User: A protein surface mixes oily side chains, charges and exposed backbone, and a binder has to make up for the water it displaces from the polar parts. How does a nanobody manage that on a bacterial ABM domain-containing protein?

The target is: MTIEYIRYVLVEHEPAALIAAYEQARVHLDMAPECLAYDLTQCDDEPNSLILRIEWTSGAAHMQGFRRGPHFPPFLAAIRAFIPEIAEMRHYRPRIVSGS

The starting nanobody is: EVQLVESGGGLVQAGGSLRLFCAASGFISNSFTAAWLRQAPGKRREWVADINSRGSTNYADSVKDRFTISRDNAKNTVSLQMNSLKPEDTAIYFCARGLGSFPGLSMRDESDYYYWGQGTQVTVSS

Computed backbone of the complex, before any changes:
Amino acid sequence: MTIEYIRYVLVEHEPAALIAAYEQARVHLDMAPECLAYDLTQCDDEPNSLILRIEWTSGAAHMQGFRRGPHFPPFLAAIRAFIPEIAEMRHYRPRIVSGS
Amino acid sequence: EVQLVESGGGLVQAGGSLRLFCAASGFISNSFTAAWLRQAPGKRREWVADINSRGSTNYADSVKDRFTISRDNAKNTVSLQMNSLKPEDTAIYFCARGLGSFPGLSMRDESDYYYWGQGTQVTVSS
Repeated sequence: MTIEYIRYVLVEHEPAALIAAYEQARVHLDMAPECLAYDLTQCDDEPNSLILRIEWTSGAAHMQGFRRGPHFPPFLAAIRAFIPEIAEMRHYRPRIVSGS
Repeated sequence: EVQLVESGGGLVQAGGSLRLFCAASGFISNSFTAAWLRQAPGKRREWVADINSRGSTNYADSVKDRFTISRDNAKNTVSLQMNSLKPEDTAIYFCARGLGSFPGLSMRDESDYYYWGQGTQVTVSS
């Protein structure tokens, strides 16, 4: 399992537009067996700062499976206008330290 | 939509130098990796150099020690200093911007880049 964090810092768009875009795009994650979970969160103090967190079964499943599969083109199309405002996009090893 | 515009191309004699520039119109985050690719007549477009958001650089073997990529994040510009030019460097040069998903894998394939310029011609006479 790997976790992808995508941080948006919006300059040209309102947060509501990005949220609406992910409401449309999320169906393509829902249909992808490689995607275990996702959430879009918004910074309390800076409403233009949002983080998408995606859990992938593996880095290979993300890059070789999802990105090469039938669900990626419509997913990308739904969020394409916001890509220039991505401030960070990285994969992380999951839950090195965790609790409940 | 973000558009990239190259400049600085031209005709130069072998052994000469050129400096290419790339400017972005519209907003694009400094988190993007910037690159130069080139397409010689009758060939596929090939990666030349890239520079990531932290200033780390990579070069194709054919241009190492002759070309230097640099970026100015305040102006959102990228440049390629090309020294000791050879006729084999004759090509259309494209600037590009993309986001790397795997830092250990090179961004050498043109599918890694989201935004492209129109290209600028560099011609090196023998």

Model: It begins with CDR1 lying along target residues I83 to A87, while CDR3 reaches the target's G59, M63, M89 and H91. Numbering runs sequentially along each chain, without an antibody scheme. The structures and binding effects described here, however plausible, are computed predictions and not measurements. Each variant is compared with the baseline, the best design so far.

User: What do S29L in CDR1 and S101T in CDR3 do together?

Model: Predicted binding is reduced. In the baseline, S29 hydrogen-bonds to the target backbone at P84 and I86, while S101 rests against target M63 and bonds through its backbone to H91. The variant cannot be placed reliably, so its contacts offer no explanation, and the starting design stays.

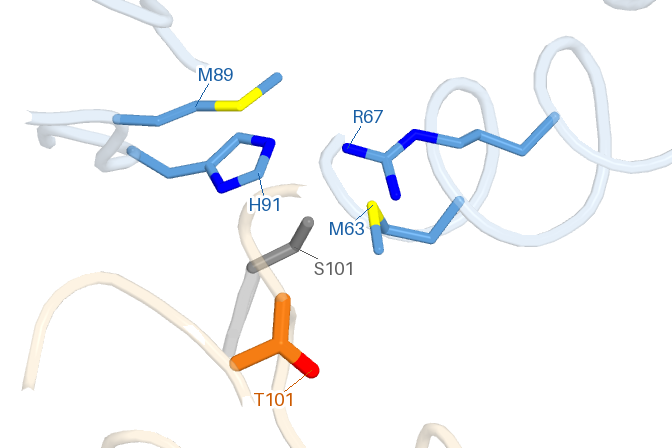
S101T is shown with target M63, R67, M89 and H91, with the old side chain gray, the new one orange and target residues blue. Here and below, any dashes link polar atoms that lie close in one sampled model; the description keeps to bonds found in a majority of the models.

User: What about R108D in CDR3?

Model: Predicted affinity is higher. The arginine has no stable partner, whereas the aspartate forms a salt bridge with the target's R68, so complementary charge is the likely reason. Binder L99 and F102 also gain contacts with target I83 and T2, respectively, although CDR1 loses some hydrogen bonding. R108D enters the baseline.

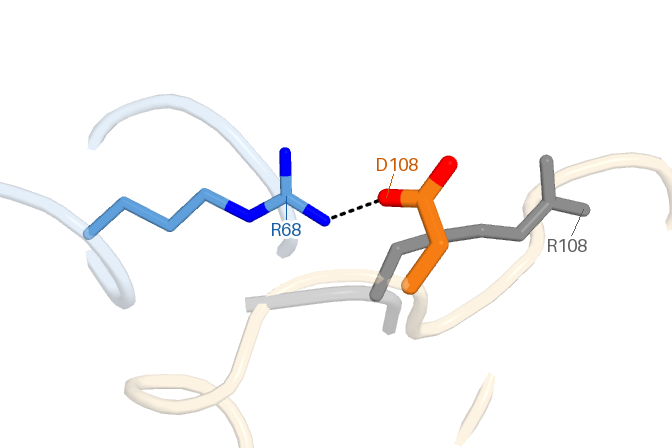
R108D is shown beside target R68, with the old binder laid onto the new pose.

User: And S29I in CDR1 with M107G in CDR3?

Model: This variant underperforms badly in silico. Isoleucine lacks the hydroxyl that S29 offers to the backbone of target I86, and glycine removes a side chain that grazes target M63 and R68. No dependable pose emerges, and either mutation could be responsible.

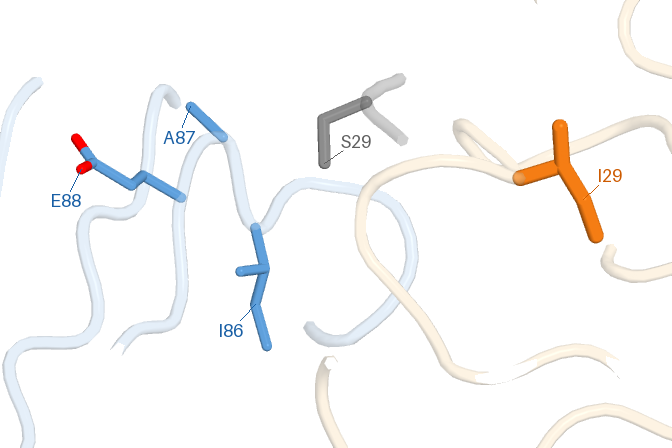
S29I is shown near target I86, A87 and E88, with the variant laid onto the earlier design's pose.

User: How does F32L in CDR1 fare?

Model: Predicted binding is improved. In the current baseline F32 makes no lasting contact, but leucine settles against the target's I83, and binder S29 regains its backbone hydrogen bond to target P84. The smaller, branched side chain probably fits this hydrophobic spot better than a flat ring. F32L is carried forward.

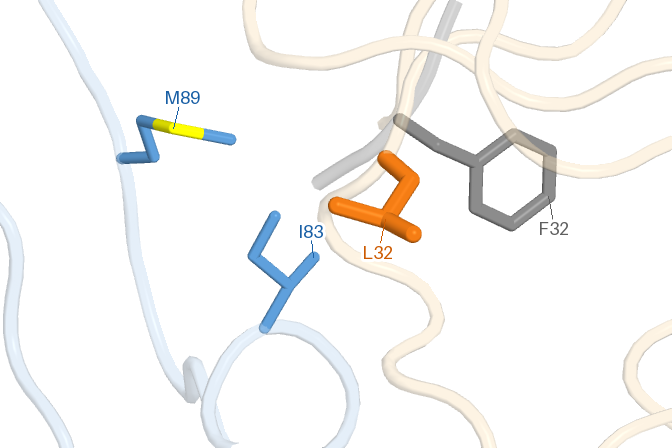
F32L is shown with target I83 and M89.

User: What happens with R54W in CDR2 and G100I in CDR3?

Model: Predicted affinity is much lower. Tryptophan lies against target R90, as the arginine does. I100 keeps the backbone hydrogen bond to target R67 and adds contacts with M89 and R90. Added contact need not be favorable, since a branched residue may strain a loop built around glycine, but the two mutations are not separated here.

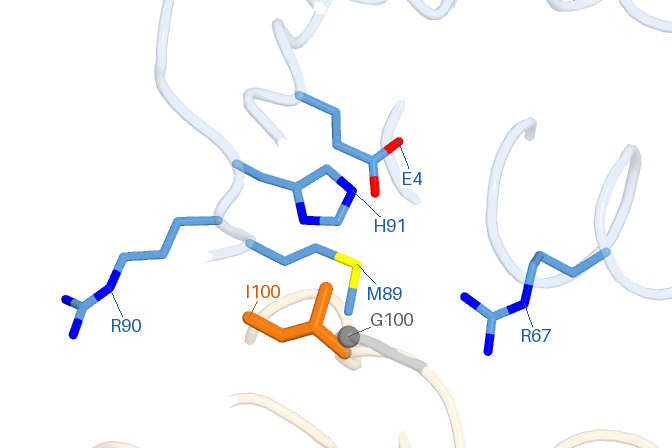
G100I is shown with target E4, R67, M89, R90 and H91.

User: And G100V with L105T, both in CDR3?

Model: Predicted binding is greatly reduced. V100 touches target M89 but loses the backbone bond to R67. Binder L105 covers target A60 and M63, while the shorter, more polar threonine reaches only M63. Either loss could matter, and the baseline stands.

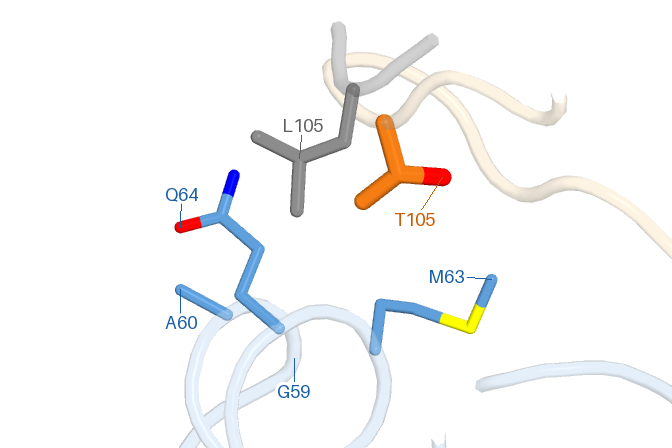
L105T is shown with target G59, A60, M63 and Q64.

User: What do R54Y in CDR2 and S106L in CDR3 give?

Model: The pair outperforms the baseline in silico. R54 holds a positive charge close to the target's R90, and tyrosine replaces that likely repulsion with a hydrogen bond while staying in contact. S106 only brushes target R68, whereas L106 hydrogen-bonds to it through the backbone, perhaps because the loop sits differently. Neither mutation can take sole credit, and both are kept.

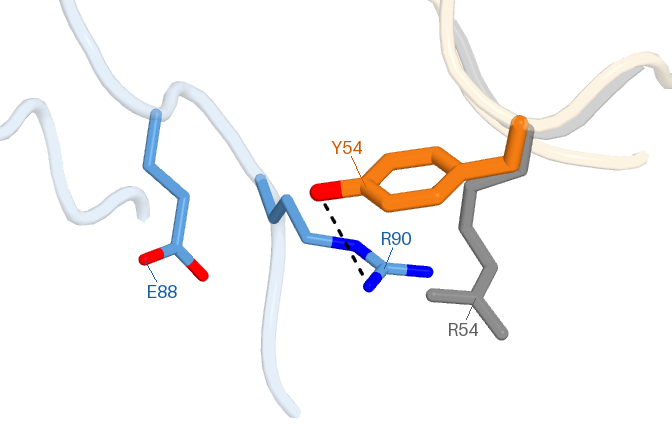
R54Y is shown with target E88 and R90.

User: What about F27I in CDR1?

Model: Predicted binding is essentially unchanged. The phenylalanine leans on target P84, and the isoleucine meets E12 instead. Nearby, binder S31 shifts its hydrogen bonding from the target backbone at I86 to A87 and E88. The exchanges appear to balance, and the baseline keeps F27.

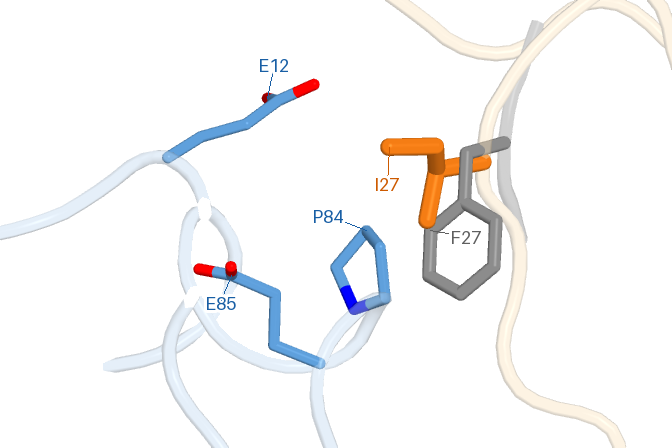
F27I is shown with target E12, P84 and E85.

User: And F27T together with D108K?

Model: Predicted affinity is lower. Threonine makes only glancing contact with target P84. Lysine gives up the salt bridge to target R68, and binder L106 loses its backbone bond to the same arginine. This fits the earlier preference for aspartate over a positive residue at 108, though F27T may contribute.

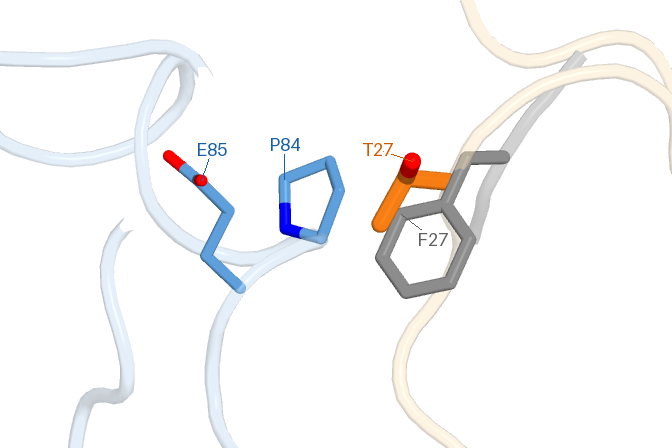
F27T is shown with target P84 and E85.

User: What does L105D do in CDR3?

Model: It sharply reduces predicted binding. Leucine covers G59, A60 and M63 on a target helix, whereas aspartate hardly reaches G59 and M63, and binder M107 also loses its contact with M63. A carboxylate is costly to strip of water, and this nonpolar patch presumably offers little in return.

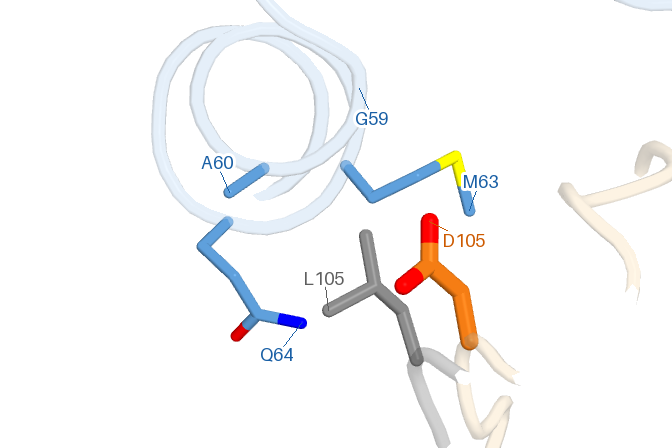
L105D is shown with target G59, A60, M63 and Q64.

User: And L105M at the same position?

Model: Predicted affinity is again far lower. Methionine keeps target A60 and M63 but trades G59 for Q64. Around it, binder F102 and M107 lose contact with target M63, and L106 loses its bond to target R68. Hydrophobicity alone seems insufficient, and leucine's branched shape may help seat the whole loop.

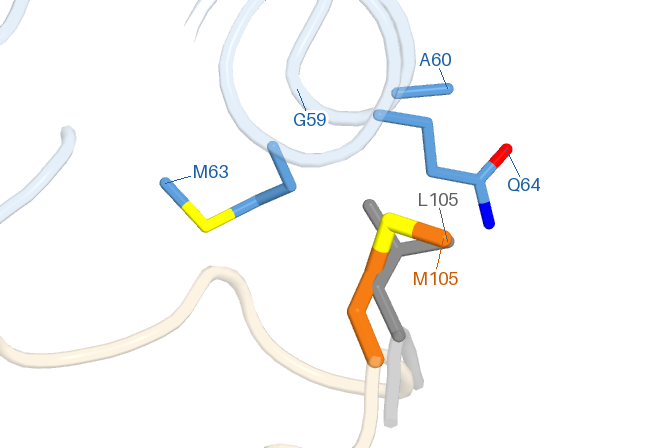
L105M is shown with target G59, A60, M63 and Q64.

User: How does Y54A in CDR2 compare?

Model: It performs about the same in silico. Alanine loses both the hydrogen bond and the packing with target R90, so these appear to be worth little. The earlier paired gain may therefore owe more to removing the binder's arginine, or to S106L. The baseline retains Y54.

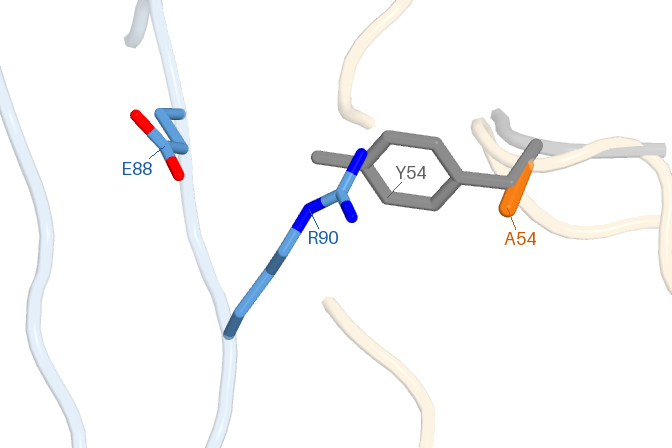
Y54A is shown with target E88 and R90.

User: What about G100L and F102Y in CDR3?

Model: Predicted binding is strongly reduced. L100 keeps the backbone bond to target R67 and presses against E4, M89, R90 and H91. Y102 retains target G59, M63 and H91 but loses T2. Each variant that replaces G100 fares much worse, suggesting a need for glycine's size or flexibility, although each also carries another mutation.

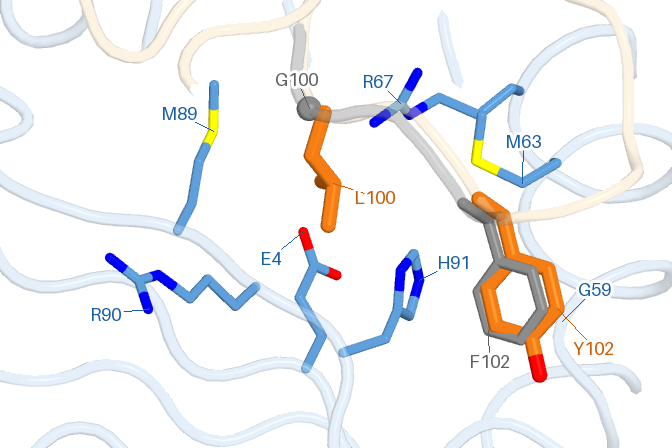
G100L and F102Y are shown with target E4, G59, M63, R67, M89, R90 and H91.

User: And F27I in CDR1 with Y114F in CDR3?

Model: Predicted affinity is higher. Y114 contacts target F72 and L76, while phenylalanine lies against L76, R80 and I83 and keeps the backbone bond to R80. Without its hydroxyl, the ring may sit more comfortably on this largely nonpolar surface. I27 only skims target E12 and P84, and F27I alone is neutral on the same baseline, so Y114F is the likelier cause. Both are carried forward.

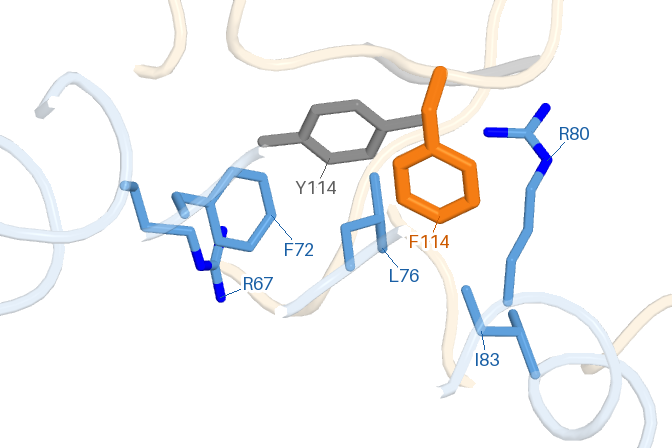
Y114F is shown with target R67, F72, L76, R80 and I83.

User: What do I27N and L32V do in CDR1?

Model: The variant underperforms in silico. Position 27 stays at the fringe, with asparagine just brushing target P84. Valine is shorter than leucine and scarcely reaches target I83, and binder F114 loses its packing against target R80. The shortening at 32 is a plausible cause, but this pair does not isolate it.

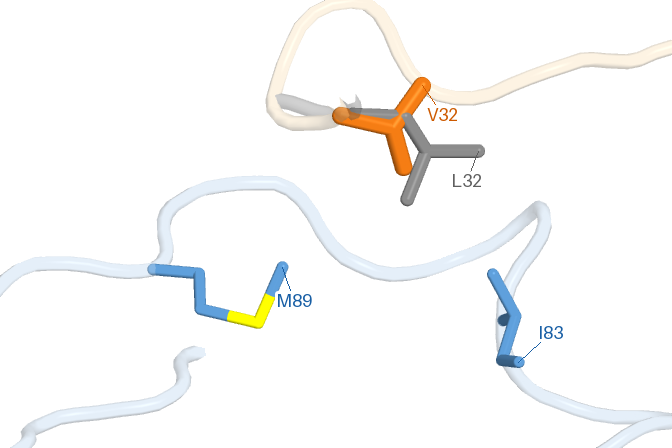
L32V is shown with target I83 and M89.

User: How about D109W in CDR3?

Model: Predicted binding is much reduced. Aspartate makes only light contact with target R68, and tryptophan finds no stable partner. Binder S31 and F102 lose some packing, although D112 gains a salt bridge to target R67. The direct contacts do not explain so large a drop, which may reflect lost negative charge or an altered loop shape.

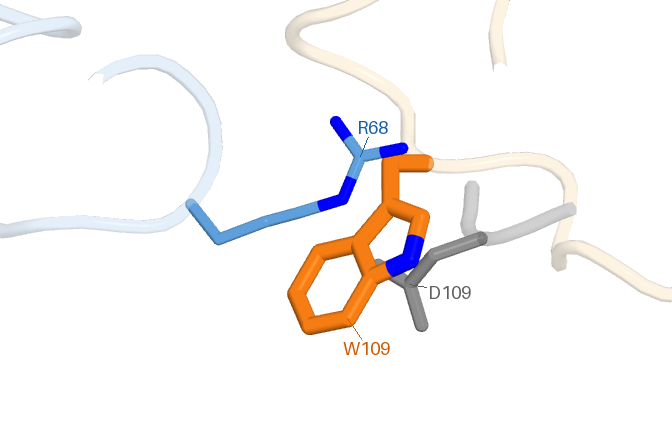
D109W is shown with target R68.

User: And I28F in CDR1 with F114G in CDR3?

Model: Predicted affinity is far lower. I28 has only marginal contact with target P84, while glycine at 114 removes the ring that covers target L76, R80 and I83. That loss is a reasonable suspect, but the variant has no trustworthy pose, and the bulkier F28 could also interfere.

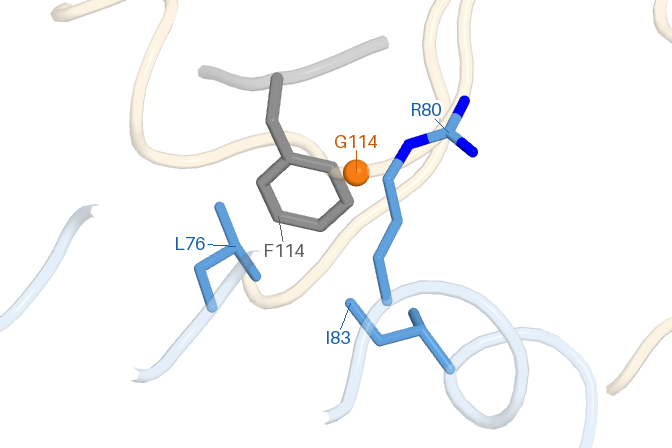
F114G is shown with target L76, R80 and I83.

User: What does L32V do alone?

Model: It reduces predicted binding. Valine again falls short of firm contact with target I83, and binder F114 again stops packing against target R80. Binder L99 picks up I83, apparently without compensating. Leucine's extra reach seems to matter, and L32V could account for the decline seen alongside I27N.

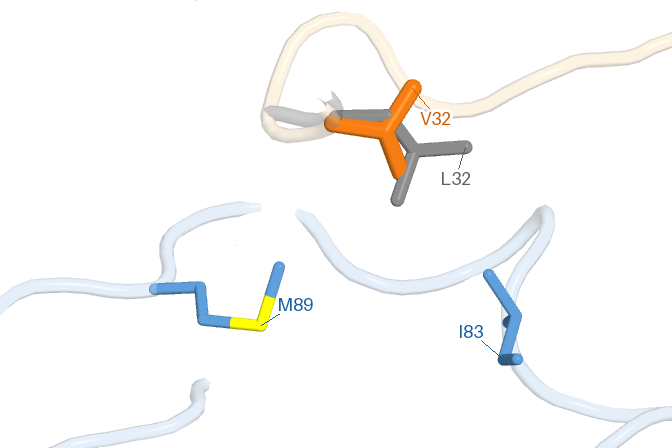
The single mutation L32V is shown with target I83 and M89.

User: And F114S in CDR3?

Model: It underperforms the baseline in silico. Serine keeps the backbone bond to target R80 but loses the packing against L76, R80 and I83. Binder L99 also loses contact with target F72, and G100 its bond to target R67. The ring probably both covers hydrophobic surface and supports the neighboring loop.

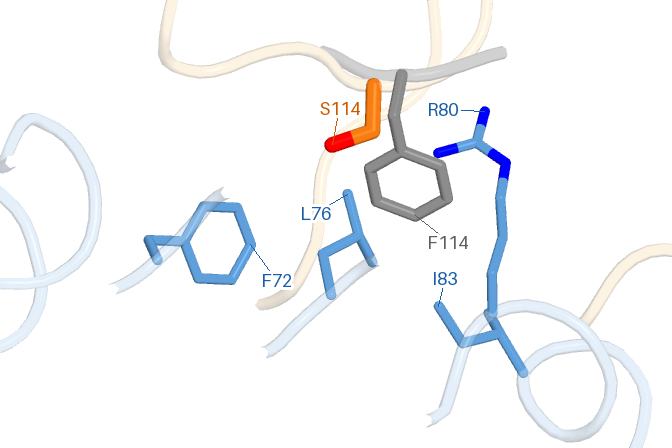
F114S is shown with target F72, L76, R80 and I83.

User: Which design ranks highest overall?

Model: It is the one carrying F27I, F32L, R54Y, S106L, R108D and Y114F. Its predicted binding is greatly improved over the start, and its interface is modelled with confidence.

Its sequence is: EVQLVESGGGLVQAGGSLRLFCAASGIISNSLTAAWLRQAPGKRREWVADINSYGSTNYADSVKDRFTISRDNAKNTVSLQMNSLKPEDTAIYFCARGLGSFPGLLMDDESDYFYWGQGTQVTVSS

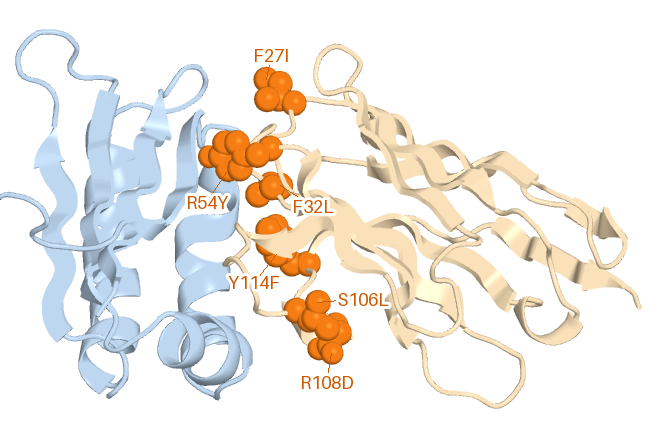
The whole final complex is shown with the target pale blue, the binder pale orange and the side chains that differ from the start as orange spheres.

User: So what does this target want from a binder?

Model: The predictions favor closely fitted hydrophobic side chains on the target's helices. That means leucine at binder position 105 against target G59, A60 and M63, with binder F102 alongside. It also means phenylalanine at 114 against target L76, R80 and I83, and leucine at 32 against I83.

They also favor negative charge near the target's R68, where binder D108 and D112 form salt bridges and D109 lies close by. The binder's S29 and S31 hydrogen-bond to the target backbone from I86 to E88, while the backbones of G100 and L106 engage target R67 and R68. There is more latitude at binder position 27, which accepts phenylalanine or isoleucine, and at 54, which accepts tyrosine or alanine.

The predictions argue against positive charge at 108, tryptophan at 109, smaller side chains at 32 or 114, and replacing L105 even with methionine. On the weaker evidence of paired mutations, they also favor keeping serine at 29 and glycine at 100.